Minibinder variants against a bacterial UBC core domain-containing protein

The target was a UBC core domain-containing protein from bacteria.

Target sequence: MNLARIQDEIATARQHFDFVEGHSTTSGGVMVLIALQTIKRVYTLSVSFPESYPNVMPKVHVRRPMLQSSPHRFSNDRICFLHPTMWNPGRHNLLFVIQRTAKWLAKYEVYQETGNWPGAGIAH

Starting binder sequence: NVSQRRMRRLMYRTARIIRRQTAGEDDDDGDDDDEPFLVITRRRRASDGSLVYEAMLFLGKRQFNVKLIFKPDGSTAAYRKIGNRFVRLRQ

Modelled complex:
């Protein structure tokens, strides 16, 4: 795992987002806690990096609030902010992940209010 | 700080201006959901007492980086990022 790369990406993301914190994991990796604010509420999320990052896309879990039912999820709290086949290791980084997560949250809120996911989203 | 109502009002005005500026571009397919969505990415208070919000504005499939300012006199200003600079949005 390239910890120096991840630390540089955290520093870059902090230039754009108020709350981005890196934390060591018990397995010796890094997990990043983020907070994103929509007009309605603040979400807290975690980004976990696979050992082969950036060759494999990070995972994003919503820690709070507990999500209601919606499409575009891999599991209860793990969101599909991007289909893994669209991940580009040469171009995509933590800032990109956070930006895509922000878009997912905005669409999720529309879905909760209307029952329709705007823009079709990514199939799973 | 800024109320949800005031933020929504400025968001809708900003969206209207951006839609006008970008009408007829290639990604305007006419079936976009017109409801704008806003995610605040940064908040700060300027030295003159203004509340400054950097945010992502979603208009259907398109995404814009914006800066929304709420001045002490009650007036507002909106900017859109073009390249590396924020450019004032005017009606």
């Amino acid at each position: 795992m390239n910890l120096a790369r991840i630390q540089d990406e955290i520093a870059t993301a902090r230039q754009h987002f108020d709350f981005v914190e890196g934390h060591s994991t018990t397995s010796g990796g890094v997990m990043v806690l983020i907070a994103l604010q929509t007009i309605k509420r603040v979400y807290t999320l975690s980004v976990s990096f696979p050992e082969s990052y950036p060759n494999v896309m990070p995972k994003v879990h919503v820690r709070r609030p507990m999500l209601q039912s919606s499409p575009h999820r891999f599991s209860n709290d793990r969101i599909c902010f991007l289909h893994p086949t669209m991940w580009n290791p040469g171009r995509h980084n933590l800032l990109f992940v956070i930006q895509r997560t922000a878009k997912w949250l905005a669409k999720y809120e529309v879905y909760q209010e209307t029952g329709n996911w705007p823009g079709a989203g990514i199939a799973h | 700080n800024v109320s949800q109502r005031r933020m929504r009002r400025l968001m809708y005005r900003t969206a209207r201006i951006i839609r006008r500026q970008t009408a007829g571009e290639d990604d305007d397919d006419g079936d976009d959901d017109d409801e704008p969505f806003l995610v605040i990415t940064r908040r700060r208070r300027a030295s003159d007492g203004s509340l400054v919000y950097e945010a992502m504005l979603f208009l259907g499939k398109r995404q814009f980086n914006v800066k929304l300012i709420f001045k002490p006199d009650g007036s507002t200003a909106a900017y859109r990022k073009i390249g590396n600079r924020f450019v004032r949005l005017r009606q």

Every structure and outcome here came from computational prediction, and nothing was measured in a laboratory.

1. Under the binder mutations Val39→Trp/Lys61→Tyr, the interface was predicted to become weaker. Val39, on the binder's first strand, had rested against target Ala102, while loop residue Lys61 only grazed target Lys103. The variant could not be placed reliably on the target. Tryptophan may have been too large for the valine's site, but the two mutations were not separated. The starting design remained the template, the best design so far and the basis for the next step.

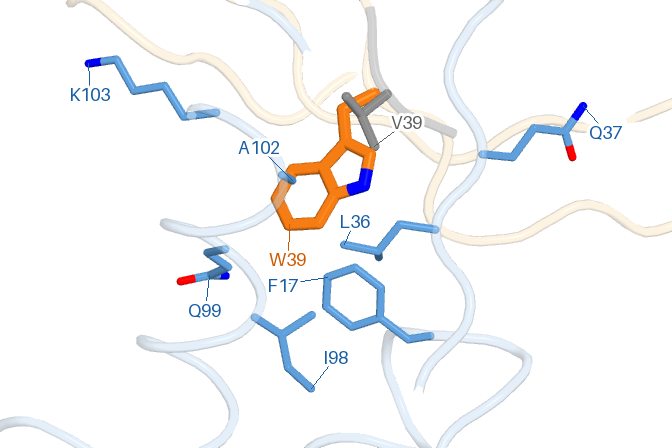
Val39→Trp laid onto the earlier design's pose near target Phe17, Leu36 and Ala102, with the old side chain gray, the new one orange and target residues blue. Only one of the repeated predictions is pictured each time, with dashes for its possible hydrogen bonds; a bond that most other predictions lack is treated as absent in the text.

2. Relative to the template, Arg43→Lys was expected to bind about the same. Arg43, on the first strand, had brushed target Asp18 and Gln37. The lysine variant formed a backbone hydrogen bond to Asp18 and a hydrogen bond to Gln37, and binder Arg42 came up against target His16. These contacts brought no evident benefit, and the mutation was not kept.

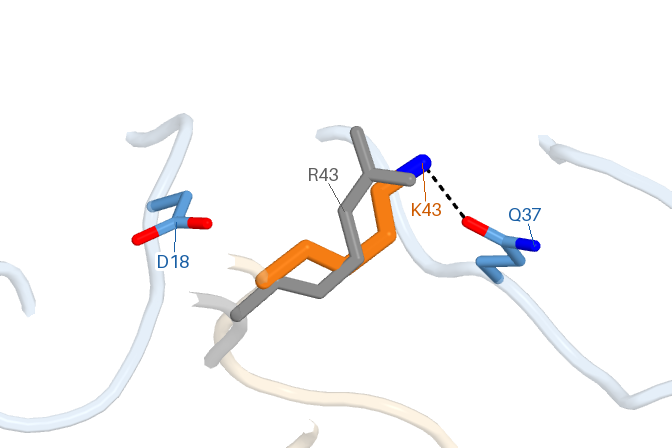
Arg43→Lys beside target Asp18 and Gln37.

3. In the Arg42→Lys variant, predicted recognition of the target was better. Both side chains at this first-strand position hydrogen-bonded to the backbone of target Gln15 and lay against Asp18. Lysine gave up the salt bridge with Asp18 but added packing against target His16, so the fit of the shorter side chain at this helix end may have mattered more than the ion pair. Lys42 entered the template.

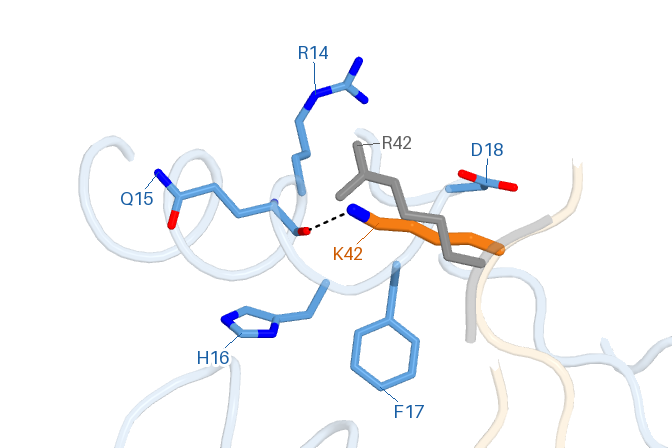
Arg42→Lys with target Gln15, His16 and Asp18.

4. It seemed from the prediction that the Val39→Tyr variant bound far less strongly than the template. Val39 had nestled against target Leu36 and Ala102, and with tyrosine no dependable binding arrangement emerged. Together with the tryptophan variant in step 1, this suggested a space suited to a small hydrophobic side chain and too tight for an aromatic ring. Val39 stayed.

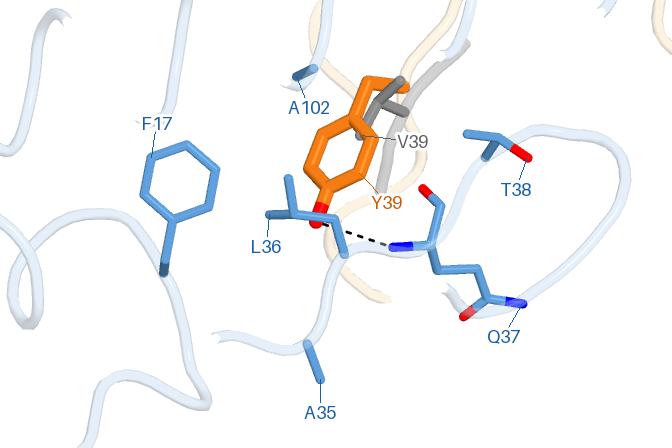
Val39→Tyr among target Phe17, Leu36, Gln37 and Ala102.

5. Under Gln4→Leu/Leu38→Phe, the modelled interface became weaker. Gln4 on the binder's first helix and Leu38 on its first strand had both leaned on target Ile39, a loop residue. The variant's position on the target was uncertain, leaving no new contacts to interpret. Extra hydrophobic surface around Ile39 was apparently not enough to help, although neither mutation could be blamed individually. Both were dropped.

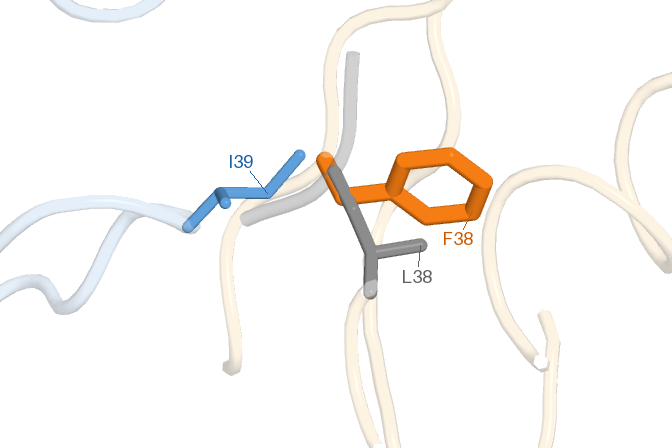
Leu38→Phe next to target Ile39.

6. Relative to the template, Leu38→Tyr/Gly60→Gln was predicted to bind far worse. Leu38 had contacted target Ile39, and loop residue Gly60 had lain just within reach of target Lys103. No trustworthy complex was obtained. A ring at position 38 may have crowded Ile39, as was also possible in step 5, or the loop may have needed glycine's backbone freedom. The template was unchanged.

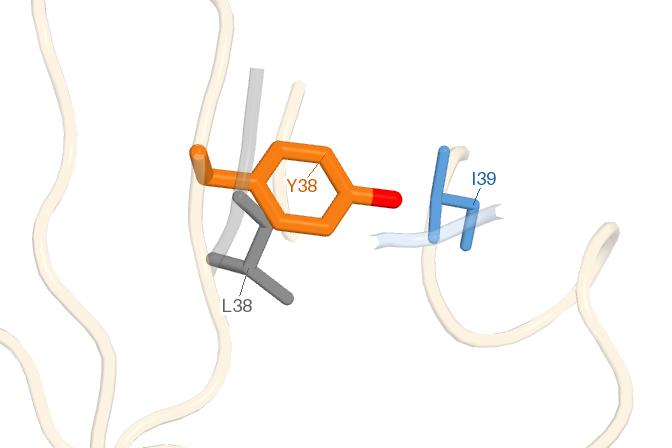
Leu38→Tyr next to target Ile39.

7. In the Thr41→Phe/Phe58→Leu variant, computed recognition of the target was far poorer. Thr41, on the first strand, had sat against target Phe17 and shared a main-chain hydrogen bond with Asp18. Phe58, on the second strand, had covered target Ala102 and Lys103. The variant had no well-defined placement, and this step alone could not distinguish added bulk at 41 from lost bulk at 58. The pair was set aside.

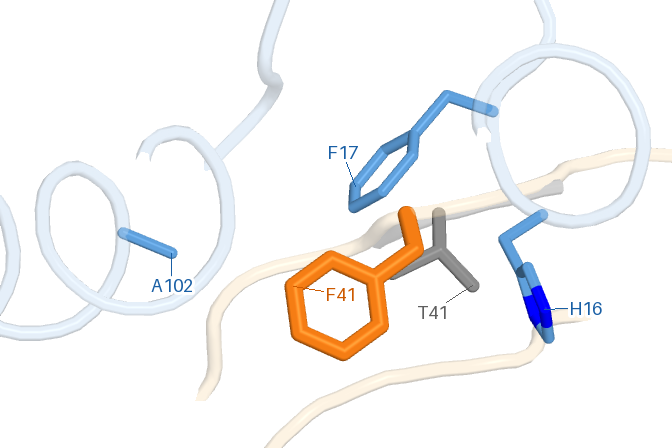
Thr41→Phe with target His16, Phe17 and Ala102.

8. It seemed that the Phe58→Leu variant, as modelled, bound about as strongly as the template. Leucine kept the contact with target Lys103 but lost Ala102, while binder Gln4 gained a hydrogen bond to the backbone of target Lys40. Since leucine was tolerated alone, Thr41→Phe was the likely source of the loss in step 7. The template retained Phe58.

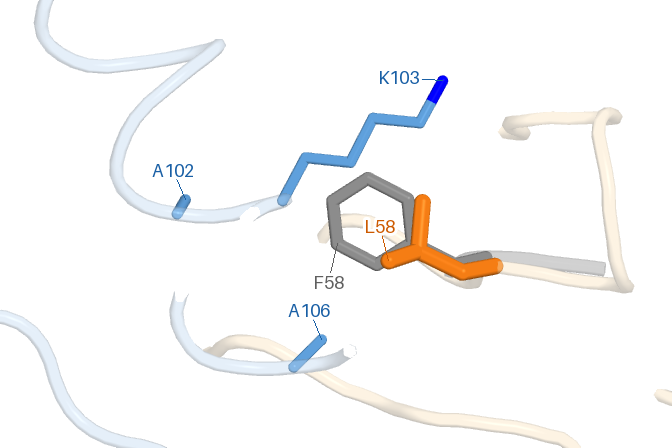
Phe58→Leu facing target Ala102, Lys103 and Ala106.

9. Under Gln4→Ser/Met11→Ser, the interface was predicted to become far weaker. Both original side chains had reached from the binder's first helix to target Ile39, and the double serine variant found no reliable seat on the target. Serine is short and polar, so the pair probably removed much of the cover around that hydrophobic residue. Neither mutation was carried forward.

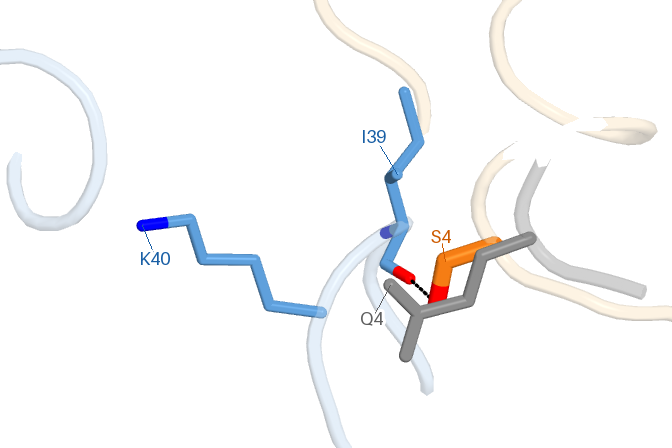
Gln4→Ser near target Ile39 and Lys40.

10. Relative to the template, Met56→Thr was expected to bind worse. Met56 had extended from the second strand to target Phe17 and Gln99, whereas threonine made no lasting contact with the target. The shorter, more polar side chain, branched at its beta carbon, probably could not span the gap. The template kept Met56.

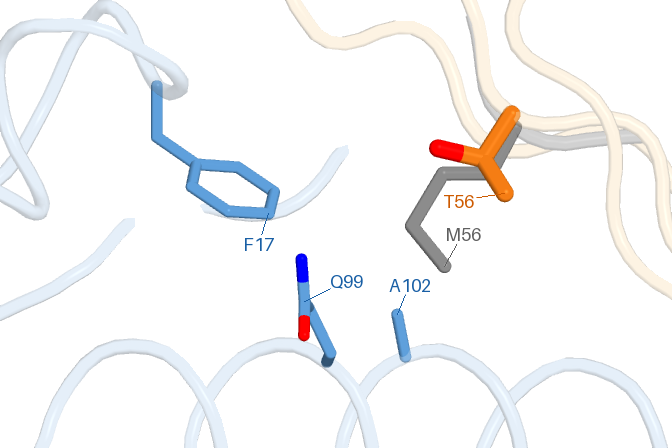
Met56→Thr opposite target Phe17, Gln99 and Ala102.

11. In the Met11→Ser variant, predicted recognition of the target was poorer. Without the methionine that had lain against target Ile39, the binding arrangement became uncertain, consistent with a need for nonpolar reach from this helix position. The loss was smaller than in step 9, which suggested that Gln4→Ser had also contributed there. Met11 was retained.

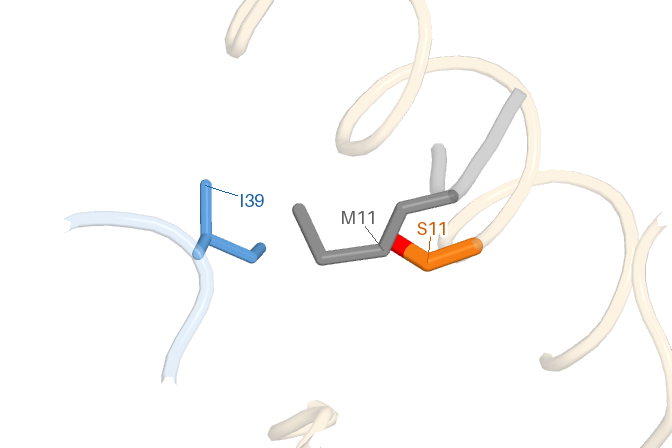
Met11→Ser beside target Ile39.

12. It seemed from the prediction that the Glu35→Arg/Met56→Leu variant bound far more strongly than the template. Glu35, in a binder loop, had made no persistent target contact, while Arg35 formed a salt bridge with target Glu113. Leu56 only skimmed target Phe17, Gln99 and Ala102, where methionine had pressed against the first two. Replacing a negative charge with a positive one near Glu113 was a plausible explanation, but neither mutation was tested alone. Both entered the template.

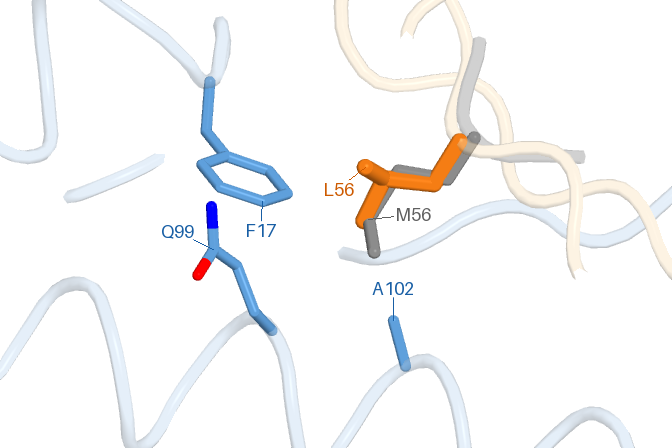
Met56→Leu opposite target Phe17, Gln99 and Ala102.

13. Under Thr41→Trp, the computed interface became far weaker. Tryptophan lay against target His16 and Phe17, but the main-chain hydrogen bond to target Asp18 disappeared, as did the contact between binder Val39 and target Leu36. A large ring here probably pushed the strand out of position, which would also fit the phenylalanine variant in step 7. Thr41 stayed.

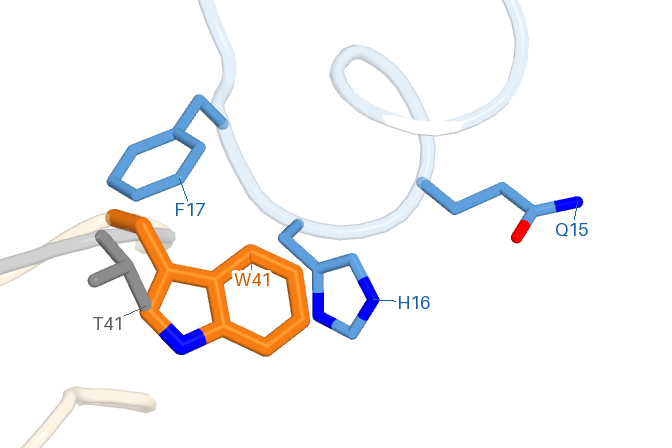
Thr41→Trp with target Gln15, His16 and Phe17.

14. Relative to the template, Phe37→Leu was predicted to bind better. On the first strand, Phe37 had met target helix residues Ala106 and Val110, and leucine met Ala106 and Lys107. Elsewhere, binder Gln4 gained contact with target Lys40, binder Arg8 formed a salt bridge with target Glu113, and binder Gly60 made a backbone hydrogen bond to target Lys103. Binder Val39 lost touch with target Leu36. The smaller side chain may have let the whole binder settle more favorably, and Leu37 joined the template.

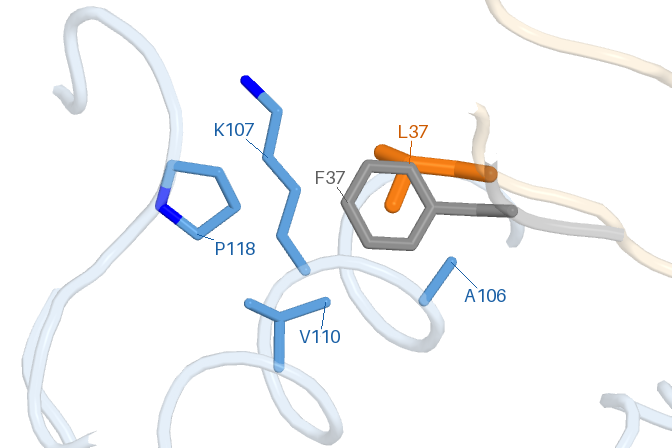
Phe37→Leu among target Ala106, Lys107, Val110 and Pro118.

15. In the Met7→Gln variant, modelled recognition of the target was essentially unchanged. Glutamine at this first-helix position rested on target Ile39 as methionine had, and binder Arg43 gained packing against target Gln37. A side chain of similar length apparently served despite its polar tip. With no advantage, the mutation was not adopted.

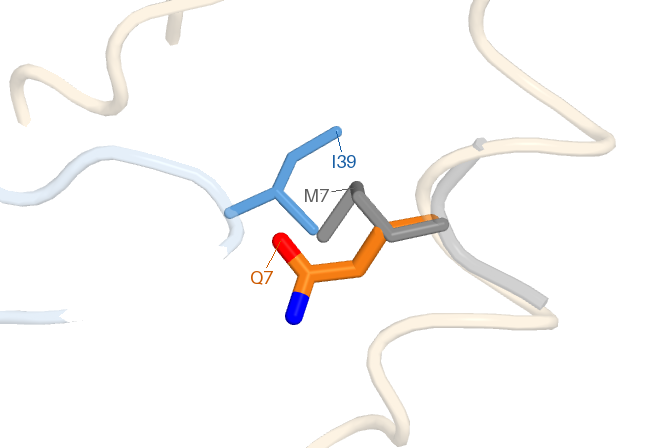
Met7→Gln beside target Ile39.

16. It seemed that the Ile40→Val/Leu56→Phe variant, as computed, bound less strongly than the template. Val40 preserved the first strand's main-chain hydrogen bond and packing with target Gln37. Phe56 kept target Phe17 and Gln99 and added Ala102. However, binder Arg8 lost its salt bridge with target Glu113, and binder Gln63 lost its hydrogen bond to target Gln99. A shift in the binder's seating might have explained this, though the responsible mutation was not isolated. Both were discarded.

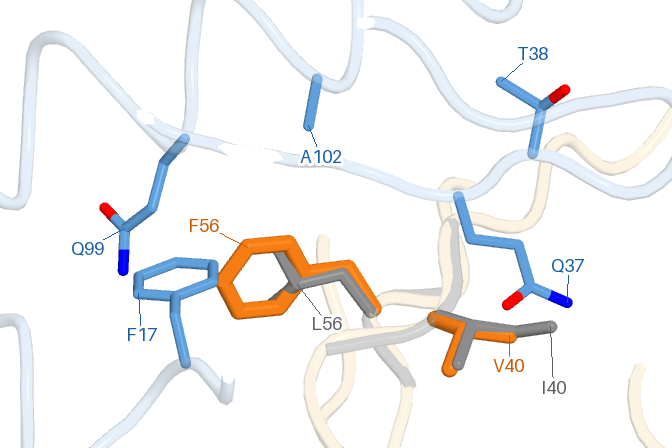
Ile40→Val/Leu56→Phe with target Phe17, Gln37, Gln99 and Ala102.

17. Under Phe58→Ile, the interface was predicted to become far weaker. Isoleucine held on to target Lys103 but not Ala102, and the hydrogen bonds from binder Gly60 to target Lys103 and from binder Gln63 to target Gln99 were lost. Leucine had given up Ala102 without penalty in step 8, so that contact alone did not explain the result. Isoleucine's beta branching, or a less forgiving fit in the later template, may have made the difference. Phe58 stayed.

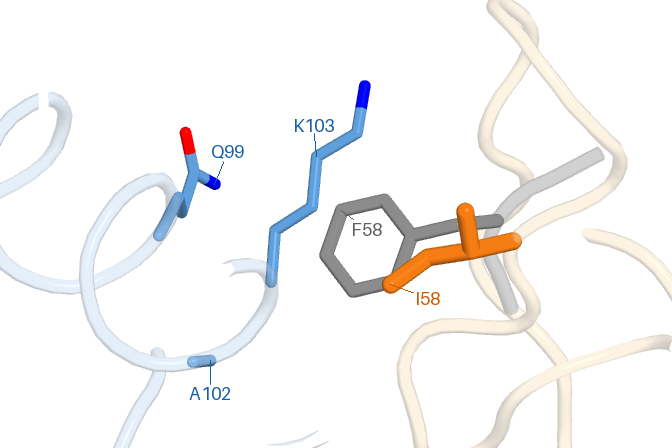
Phe58→Ile facing target Gln99, Ala102 and Lys103.

The best design overall was the template from step 14, carrying Glu35→Arg/Phe37→Leu/Arg42→Lys/Met56→Leu. It was predicted to bind far better than the starting design, and its interface was modelled with confidence.

Final binder sequence: NVSQRRMRRLMYRTARIIRRQTAGEDDDDGDDDDRPLLVITKRRRASDGSLVYEALLFLGKRQFNVKLIFKPDGSTAAYRKIGNRFVRLRQ

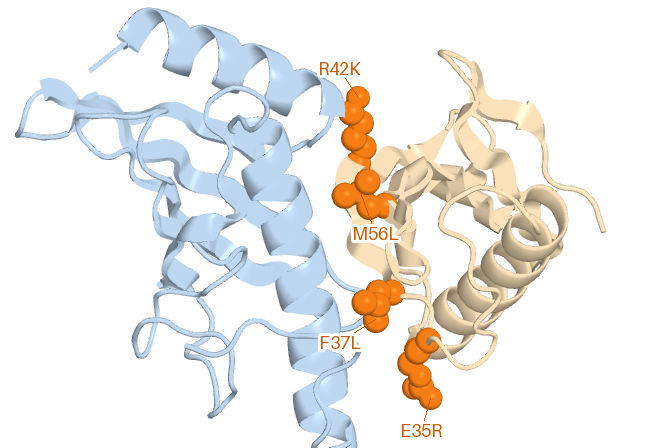
The whole final complex, with the target pale blue, the binder pale orange and the side chains that differ from the start shown as orange spheres.

Overall, the predictions favored a binder strand whose backbone at Ile40 and Thr41 hydrogen-bonded to target Gln37 and Asp18, with modestly sized side chains along it. These were Leu37 against target Ala106 and Lys107, Val39 against target Ala102, and Thr41 against target Phe17. Lysine was preferred to arginine at binder position 42. Target Ile39 was best surrounded by binder Leu38 and long helix side chains at 4, 7 and 11, with glutamine tolerated at 7.

On the second strand, the predictions favored a hydrophobic side chain at 56 that reached target Phe17 and Gln99, and phenylalanine at 58, where leucine was tolerated in an earlier template. Positive charge near target Glu113 accompanied the later gains, although in the final complex binder Arg8 held that salt bridge and Arg35 lay against target Val110. The changes to avoid, on these predictions, were aromatic rings at binder positions 39 and 41, short polar residues at 11 and 56, and isoleucine at 58. Aromatic rings at 38 also looked unfavorable, but they were tested only alongside other mutations.